# Fitting an antibody to a nuclear transport factor 2 family protein

How do you grip a surface where oily side chains sit among acids and bases? Covering hydrocarbon is usually rewarding, but covering a charge means paying to strip away its water. Our target, a nuclear transport factor 2 family protein from Pseudomonadota, poses that problem to an antibody Fv. Every structure and binding effect here comes from calculation rather than experiment.

The target: MFKSFLIAISVTFFSLNAFADKASDKVAIEAAVNDYFQGQGEASKERLFRGFAAEHATMVGVVKDETGKEVIKSWKDMTSVLNKWASNKKPAGGDLDGEIISLNVVDDRLAVVLFRSTTRFYDALTLAKVNHEWKIIGKSYILQ

The starting antibody: VH: QVQLQESGPGLVKPSQTLSLTCSFSGFSIGRSMFPVGWIRQPSGKGLEWLAYIFQLDTKIYNPSLKSRLTISKDTSKNQVSLKITSVTAADTAVYFCARVKFGSEFYWGQGTLVTVSS VL: DIQMTQSTSSLSASVGDRVTITCRASQRIKSRLAWYQQKPGKAVKLLIYYTDKLASGVPSRFSGSGSGTDYTLTISSLQQEDFATYFCQQYYSFRFTFGQGTKLEIK

Computed backbone of the complex, before any changes:
Amino acid sequence: MFKSFLIAISVTFFSLNAFADKASDKVAIEAAVNDYFQGQGEASKERLFRGFAAEHATMVGVVKDETGKEVIKSWKDMTSVLNKWASNKKPAGGDLDGEIISLNVVDDRLAVVLFRSTTRFYDALTLAKVNHEWKIIGKSYILQ
Amino acid sequence: QVQLQESGPGLVKPSQTLSLTCSFSGFSIGRSMFPVGWIRQPSGKGLEWLAYIFQLDTKIYNPSLKSRLTISKDTSKNQVSLKITSVTAADTAVYFCARVKFGSEFYWGQGTLVTVSS
Amino acid sequence: DIQMTQSTSSLSASVGDRVTITCRASQRIKSRLAWYQQKPGKAVKLLIYYTDKLASGVPSRFSGSGSGTDYTLTISSLQQEDFATYFCQQYYSFRFTFGQGTKLEIK
């Protein structure tokens, strides 16, 4: 029976209950943005639902109506939005280019990301750490 | 076609610094949202991740090796480099570069053998 | 870090056999589990991702299952080209870790 050393080295507590350091948080946030953006291009349900807190996240965008006038459109629940993106029969594909313009984290629990696709849109994404996982809880966008 | 090609010294003496380069074609590491990095495999043993570098230059290092590792990228040459200082025989391995495609496949290079020997 | 254990390091089998290879994680990994095939001197090939999704171009005789901490790769009818080493890998954490491998040898 190895003694107390195994219990003290259960400082793996630290890794099991790890409050991720700042680098790990930034990485997880970038991964969630990647899951959203590449998941949309791939029509991947797994990636989309991994990136968003789908039942609680919202989306607001400035879009054009049928006459070309800009209007604000809101979606209260991303679940149906993500299912629609995942059902796309002609998806753009994976490996899409995009740019995280900025990423800021507060209290190791809340983040804001400014993101752009190459030619289509700009996003402001709000993310939160929920049960040790970073999830997108809000997307606001404008067209380029 | 996405391609990754490792380049390394083949043989390194103990206590020296091992330097590796991965050249990419078929995508631009400056415009890609996918992290890139390094994995190694000692002969007859398992795979061990070493380091990754992300779009905003966030770097993740294997904690057991972190003090000896440096990863960097050169977007103008479309290359990622890894340095391992103070090498020993335990660092003898095949070194692979990889592009991490979250939730799906990884693109792997073919690997380059590095032997640490007197 | 999350440790991945393949309890069998070597397994002998004949062409046509059904083969099962297991992998256990030191904590739950929410099905973020991949299987790779590696032949001597060859690049690593992805077989299965997300526990049970077949990678592009992989024959349907390969399948995966599992949940929580326990995961399984199955080859339903072994072919000559399937003699290789098989690794599991978790990607739940960005500190990716691999099982030590199971070498599948011809009997």
């Amino acid at each position: 029976m190895f003694k107390s050393f195994l219990i003290a080295i259960s400082v793996t507590f630290f890794s099991l209950n790890a409050f991720a350091d700042k680098a790990s948080d930034k990485v997880a946030i970038e991964a969630a943005v990647n899951d959203y953006f590449q998941g949309q291009g791939e029509a991947s349900k797994e990636r989309l639902f991994r990136g968003f807190a789908a039942e609680h996240a919202t989306m607001v965008g400035v879009v054009k109506d049928e006459t070309g006038k800009e209007v604000i459109k809101s979606w209260k629940d991303m679940t149906s939005v993500l299912n629609k993106w995942a059902s796309n029969k002609k998806p753009a594909g994976g490996d899409l280019d995009g740019e995280i313009i900025s990423l800021n984290v507060v209290d190791d629990r809340l983040a804001v990301v400014l993101f752009r696709s190459t030619t289509r849109f700009y996003d402001a994404l709000t993310l939160a750490k929920v049960n040790h996982e970073w999830k997108i809880i809000g997307k606001s966008y404008i067209l380029q | 076609q996405v391609q990754l090609q490792e380049s390394g010294p083949g043989l390194v003496k103990p206590s020296q610094t091992l330097s590796l380069t991965c050249s990419f074609s078929g995508f631009s590491i400056g415009r890609s949202m996918f992290p890139v990095g390094w994995i190694r495999q000692p002969s007859g043993k398992g795979l061990e991740w070493l380091a990754y570098i992300f779009q905003l230059d966030t770097k993740i290092y294997n904690p057991s090796l972190k003090s000896r590792l440096t990863i960097s990228k050169d977007t103008s040459k479309n290359q990622v480099s890894l340095k391992i200082t103070s090498v020993t025989a335990a660092d003898t391995a095949v070194y692979f570069c990889a592009r991490v495609k979250f939730g799906s496949e990884f693109y792997w290079g073919q690997g380059t053998l590095v032997t640490v020997s007197s | 870090d999350i440790q991945m254990t393949q309890s069998t390091s070597s397994l002998s089998a004949s062409v046509g056999d059904r083969v099962t290879i297991t992998c256990r994680a030191s904590q739950r990994i929410k099905s973020r589990l991949a299987w790779y095939q590696q032949k001597p001197g060859k690049a690593v090939k992805l077989l299965i991702y997300y526990t049970d999704k077949l990678a592009s171009g992989v024959p349907s005789r390969f399948s995966g299952s599992g949940s929580g901490t326990d995961y399984t790769l199955t080859i339903s009818s072994l072919q000559q080209e399937d003699f290789a080493t098989y690794f599991c890998q978790q990607y739940y954490s960005f500190r990716f870790t691999f099982g030590q491998g199971t070498k599948l040898e011809i009997k």

Numbering runs sequentially along each chain, without any antibody scheme. Each step modifies the best design so far, which we call the incumbent.

## 1. Heavy-chain 33 and 102

Together, heavy-chain Met33→Phe and Phe102→Lys seem to diminish predicted affinity. In the incumbent, the CDR-H1 methionine nestles against the target's Val33, Phe37 and Phe115, while the CDR-H3 phenylalanine rests on its Ala31 and Asn34. The variant cannot be placed reliably, so we can blame neither the bulky ring nor the new charge. We keep the starting design.

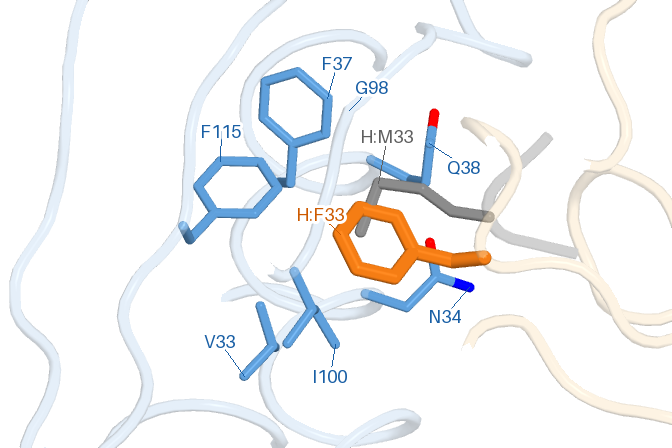
Heavy-chain Met33→Phe, with the old side chain gray, the new one orange, and target residues including Val33, Phe37 and Phe115 blue. Each close-up shows one of several predicted models, with close polar atoms joined by dashes; the text counts only contacts that most of the models share.

## 2. Heavy-chain 34, light-chain 32

As a result of heavy-chain Phe34→Asp and light-chain Arg32→Phe, modelled affinity is gained. The aspartate trades packing for a hydrogen bond to target Asn34. It sits near the like-charged target Asp95, but heavy-chain Lys101 now forms a salt bridge with that acid.

In CDR-L1, the arginine crowds target Arg50, whereas phenylalanine lies against target Glu46 and Arg50, plausibly relieving repulsion. We cannot divide the credit, and both swaps go forward.

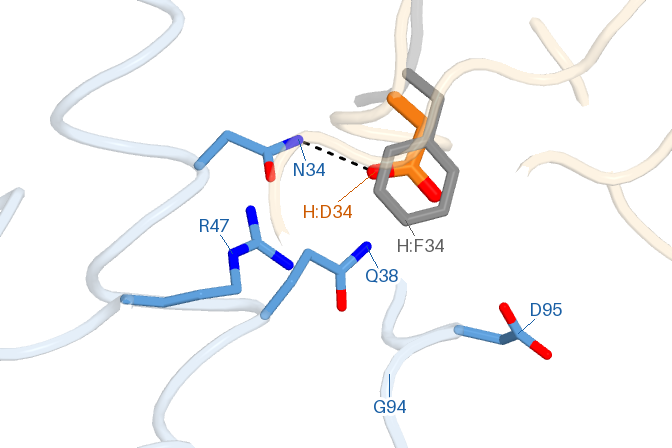
Heavy-chain Phe34→Asp beside target Asn34, Gln38 and Asp95.

## 3. Heavy-chain 102 and 103

For heavy-chain Phe102→Asp with Gly103→Asp, the computed effect on binding is strongly unfavorable. The glycine grazes target Arg47 and Arg50, so you might expect acids to be welcome. Yet no dependable bound structure emerges. Losing the ring over target Ala31 and Asn34 may matter, as may burying two charges. The incumbent stays.

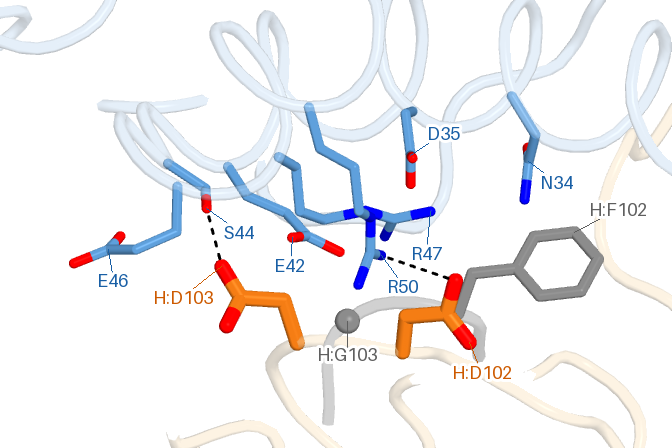
Heavy-chain Phe102→Asp and Gly103→Asp with target Asn34, Arg47 and Arg50.

## 4. Heavy-chain 103

The prediction places heavy-chain Gly103→Ala below the incumbent. The added methyl meets target Arg47, and heavy-chain Lys101 gains a salt bridge to target Glu42, so contacts don't explain the loss. Perhaps the loop needs glycine's backbone freedom. We keep glycine.

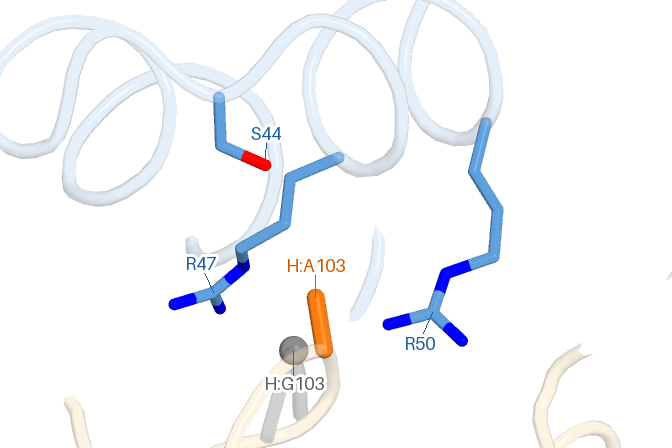
Heavy-chain Gly103→Ala near target Ser44, Arg47 and Arg50.

## 5. Heavy-chain 55 and 102

The expected effect of heavy-chain Gln55→Ser with Phe102→Asn is that binding gets much weaker. The CDR-H2 glutamine hydrogen-bonds to the target backbone at Gly98 and Ile100, a reach serine probably lacks. Asparagine, meanwhile, removes the ring lying on the target helix. Without a trustworthy structure, both explanations remain guesses. Neither swap survives.

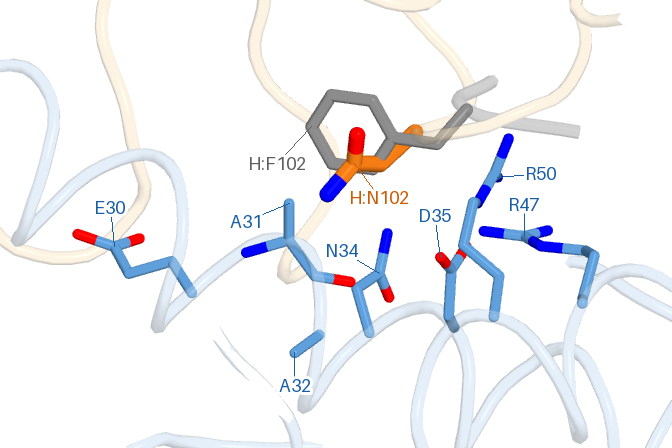
Heavy-chain Phe102→Asn with target Ala31, Asn34 and Arg50.

## 6. Heavy-chain 58

Heavy-chain Thr58→Ser seems to enhance predicted affinity. Both hydroxyls hydrogen-bond to target Glu30, but serine gives up threonine's contact with target Val27. Elsewhere, heavy-chain Met33 shifts its packing from target Asn34 to Gln38. Nothing here clearly accounts for the gain, but serine joins the incumbent.

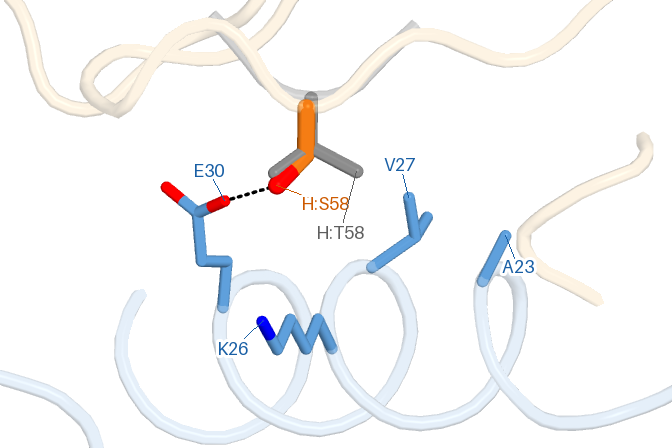
Heavy-chain Thr58→Ser beside target Val27 and Glu30.

## 7. Heavy-chain 54

As a result of heavy-chain Phe54→Asn, much of the computed affinity is lost. This CDR-H2 ring covers target Val27 and Glu30, and with asparagine the complex has no convincing arrangement. A small polar amide presumably cannot replace that broad nonpolar face. Phenylalanine stays.

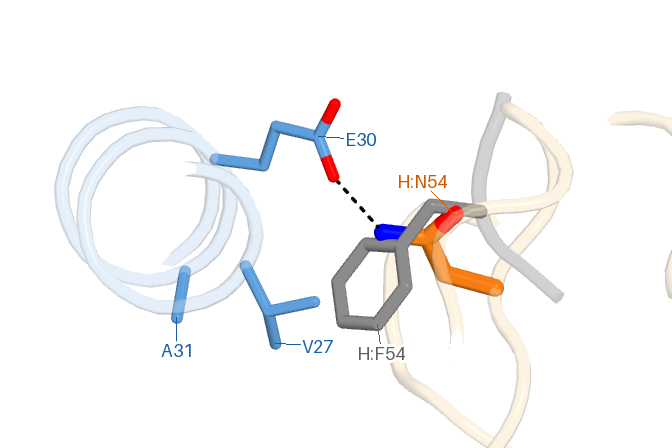
Heavy-chain Phe54→Asn with target Val27, Glu30 and Ala31.

## 8. Heavy-chain 99

The modelled effect of heavy-chain Arg99→Tyr on binding is strongly unfavorable. The CDR-H3 arginine forms a salt bridge with target Asp95, while tyrosine finds no lasting partner. The antibody shifts, losing hydrogen bonds to the target backbone at Gly94 and Gly98, and new contacts elsewhere fail to compensate. The charge pair probably anchors the orientation, and we retain it.

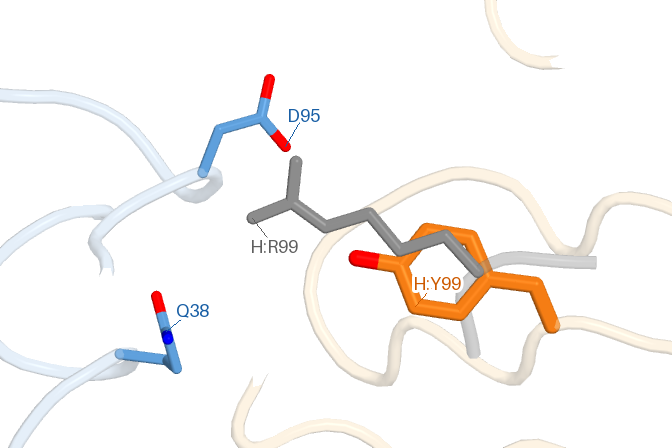
Heavy-chain Arg99→Tyr near target Gln38 and Asp95.

## 9. Heavy-chain 102, light-chain 92

Calculation places heavy-chain Phe102→Asn with light-chain Tyr92→Met far below the incumbent. Asparagine makes a backbone hydrogen bond to target Arg47 instead of Arg50, and the packing on target Ala31 and Asn34 disappears. In CDR-L3, methionine forfeits tyrosine's hydrogen bond to target Glu133. Either loss could matter, and both swaps are dropped.

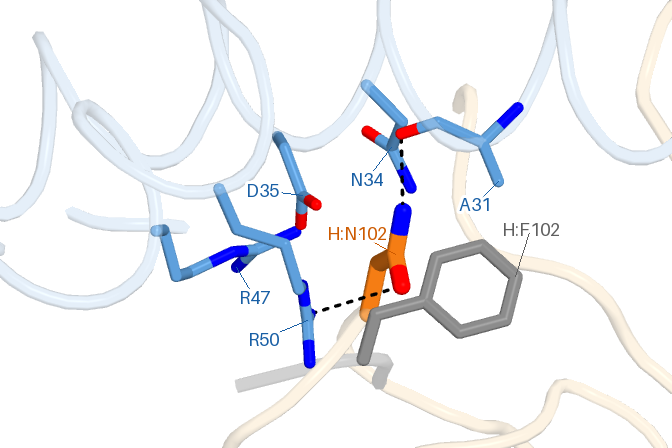
Heavy-chain Phe102→Asn beside target Ala31, Asn34 and Arg47.

## 10. Heavy-chain 32 and 107

With heavy-chain Ser32→Phe and Tyr107→Leu, binding is expected to get weaker. The phenylalanine, like the serine, only brushes the target. Leucine loses tyrosine's hydrogen bond and packing with target Asp95, and heavy-chain Arg31 loses its salt bridge to target Asp97. A looser hold on this acidic loop may be the cause. The incumbent stands.

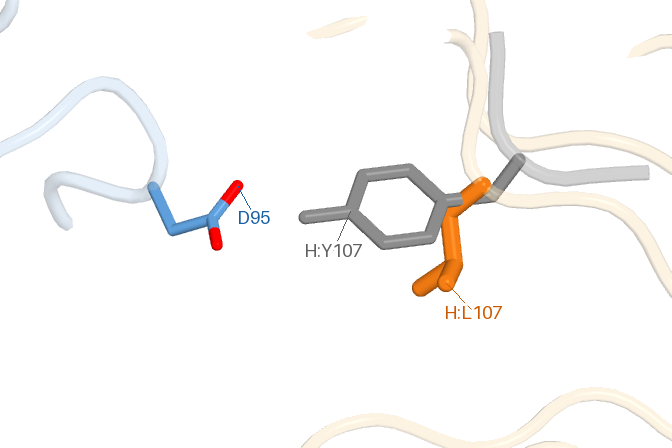
Heavy-chain Tyr107→Leu with target Asp95.

## 11. Heavy-chain 33

Heavy-chain Met33→Leu appears to enhance modelled affinity. Leucine keeps the contacts with target Val33, Phe37, Ile100 and Phe115 and the backbone hydrogen bond to target Asn34. It also leans on that asparagine, while leaving target Gln38 and Gly98. Being less flexible than methionine, it may settle into this hydrophobic patch at lower cost. We carry it forward.

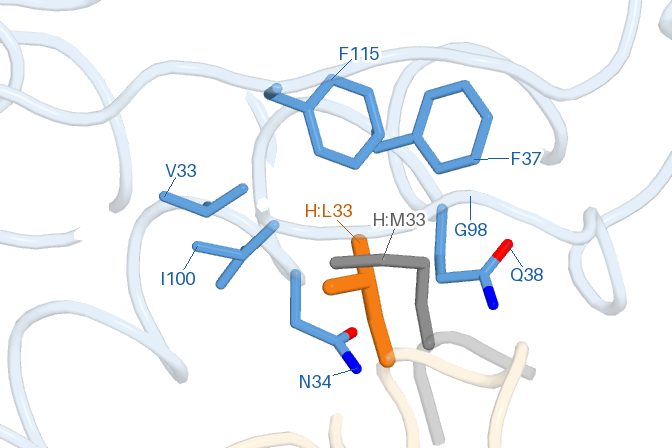
Heavy-chain Met33→Leu among target Val33, Phe37, Ile100 and Phe115.

## 12. Heavy-chain 60

With heavy-chain Ile60→Val, predicted affinity is neither appreciably gained nor lost. Isoleucine has no persistent contact in this incumbent, whereas valine touches target Val27. That contact apparently adds little, so isoleucine remains.

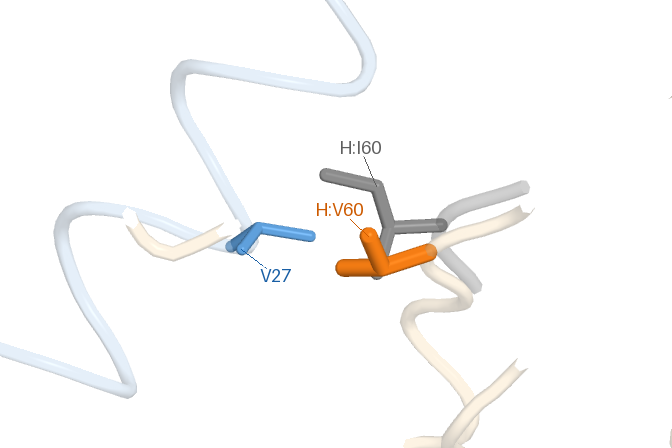
Heavy-chain Ile60→Val near target Val27.

## 13. Heavy-chain 102, light-chain 95

For heavy-chain Phe102→Tyr with light-chain Arg95→Pro, the computed effect on binding is favorable. Tyrosine extends the ring's packing from target Asn34 to Ala31 and Arg47, though the backbone hydrogen bond to target Arg50 goes. Neither arginine nor proline engages the target steadily, but proline could reshape CDR-L3, so the credit stays unassigned.

Elsewhere, light-chain Lys30 gains a salt bridge to target Glu133, while other polar links lapse, including heavy-chain Ser58's to target Glu30. Both swaps enter the incumbent.

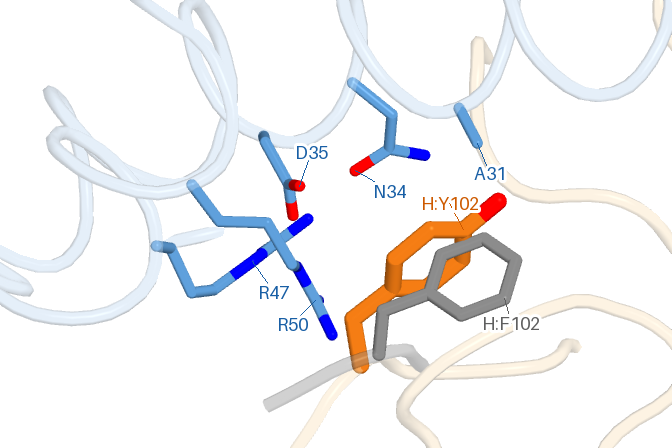
Heavy-chain Phe102→Tyr with target Ala31, Asn34 and Arg47.

## 14. Heavy-chain 35

The prediction puts heavy-chain Pro35→Leu far below the incumbent. Proline merely skims target Asn34, and leucine makes no stable contact. But look along the loop: heavy-chain Arg31 lets go of target Asp97, and heavy-chain Asp34 loses its hydrogen bond to target Asn34. Proline probably holds CDR-H1 in shape, and it stays.

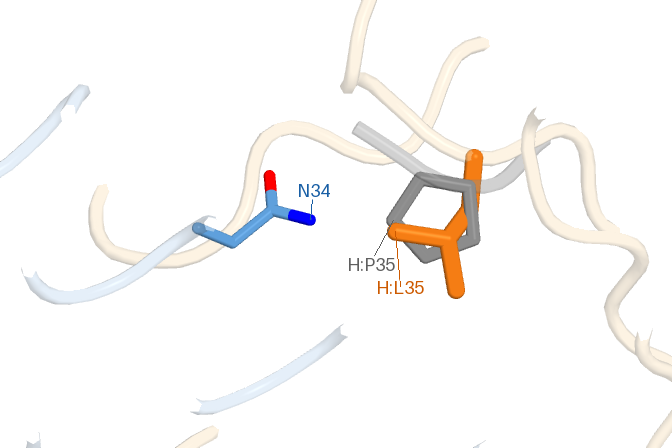
Heavy-chain Pro35→Leu beside target Asn34.

## 15. Heavy-chain 58

The expected effect of heavy-chain Ser58→His is that binding stays about the same. Serine now scarcely reaches the target, while histidine rests against its Lys26 and restores the hydrogen bond to its Glu30. Those contacts may only repay the cost of displacing water. We keep serine.

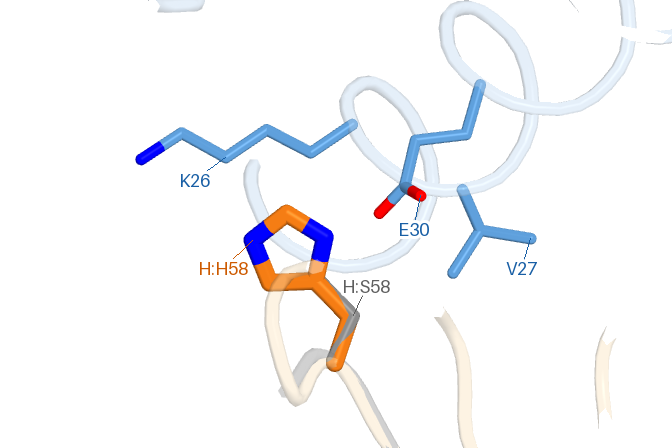
Heavy-chain Ser58→His with target Lys26, Val27 and Glu30.

## What this target asks of a binder

The best design comes from step 13 and is predicted to bind far better than the start. It carries heavy-chain Met33→Leu, Phe34→Asp, Thr58→Ser and Phe102→Tyr, plus light-chain Arg32→Phe and Arg95→Pro.

Its sequence: VH: QVQLQESGPGLVKPSQTLSLTCSFSGFSIGRSLDPVGWIRQPSGKGLEWLAYIFQLDSKIYNPSLKSRLTISKDTSKNQVSLKITSVTAADTAVYFCARVKYGSEFYWGQGTLVTVSS VL: DIQMTQSTSSLSASVGDRVTITCRASQRIKSFLAWYQQKPGKAVKLLIYYTDKLASGVPSRFSGSGSGTDYTLTISSLQQEDFATYFCQQYYSFPFTFGQGTKLEIK

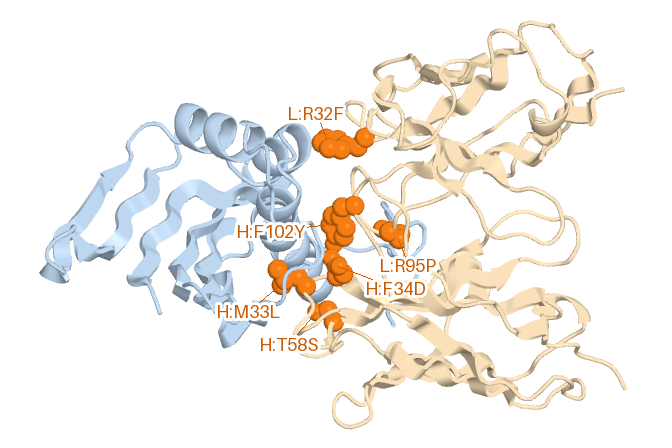
The final complex, with the target pale blue, the antibody pale orange, and side chains that differ from the start as orange spheres.

The predictions favor nonpolar packing supported by specific polar partners. On the heavy chain, that means leucine at 33 against the hydrophobic patch, phenylalanine at 54 over target Val27, and arginine at 99 paired with target Asp95. Serine is preferred to threonine at heavy-chain 58, with histidine doing about as well as serine.

Paired swaps suggest, less firmly, an aromatic ring at heavy-chain 102, an uncharged ring at light-chain 32 beside target Arg50, and preserving the hydrogen bonds of heavy-chain Gln55 and Tyr107 and light-chain Tyr92.

The predictions disfavor trading the rings at heavy-chain 54 and 102 for small polar or charged groups. They also caution against replacing heavy-chain Pro35 or Gly103, which hardly meet the target yet probably position the residues that do.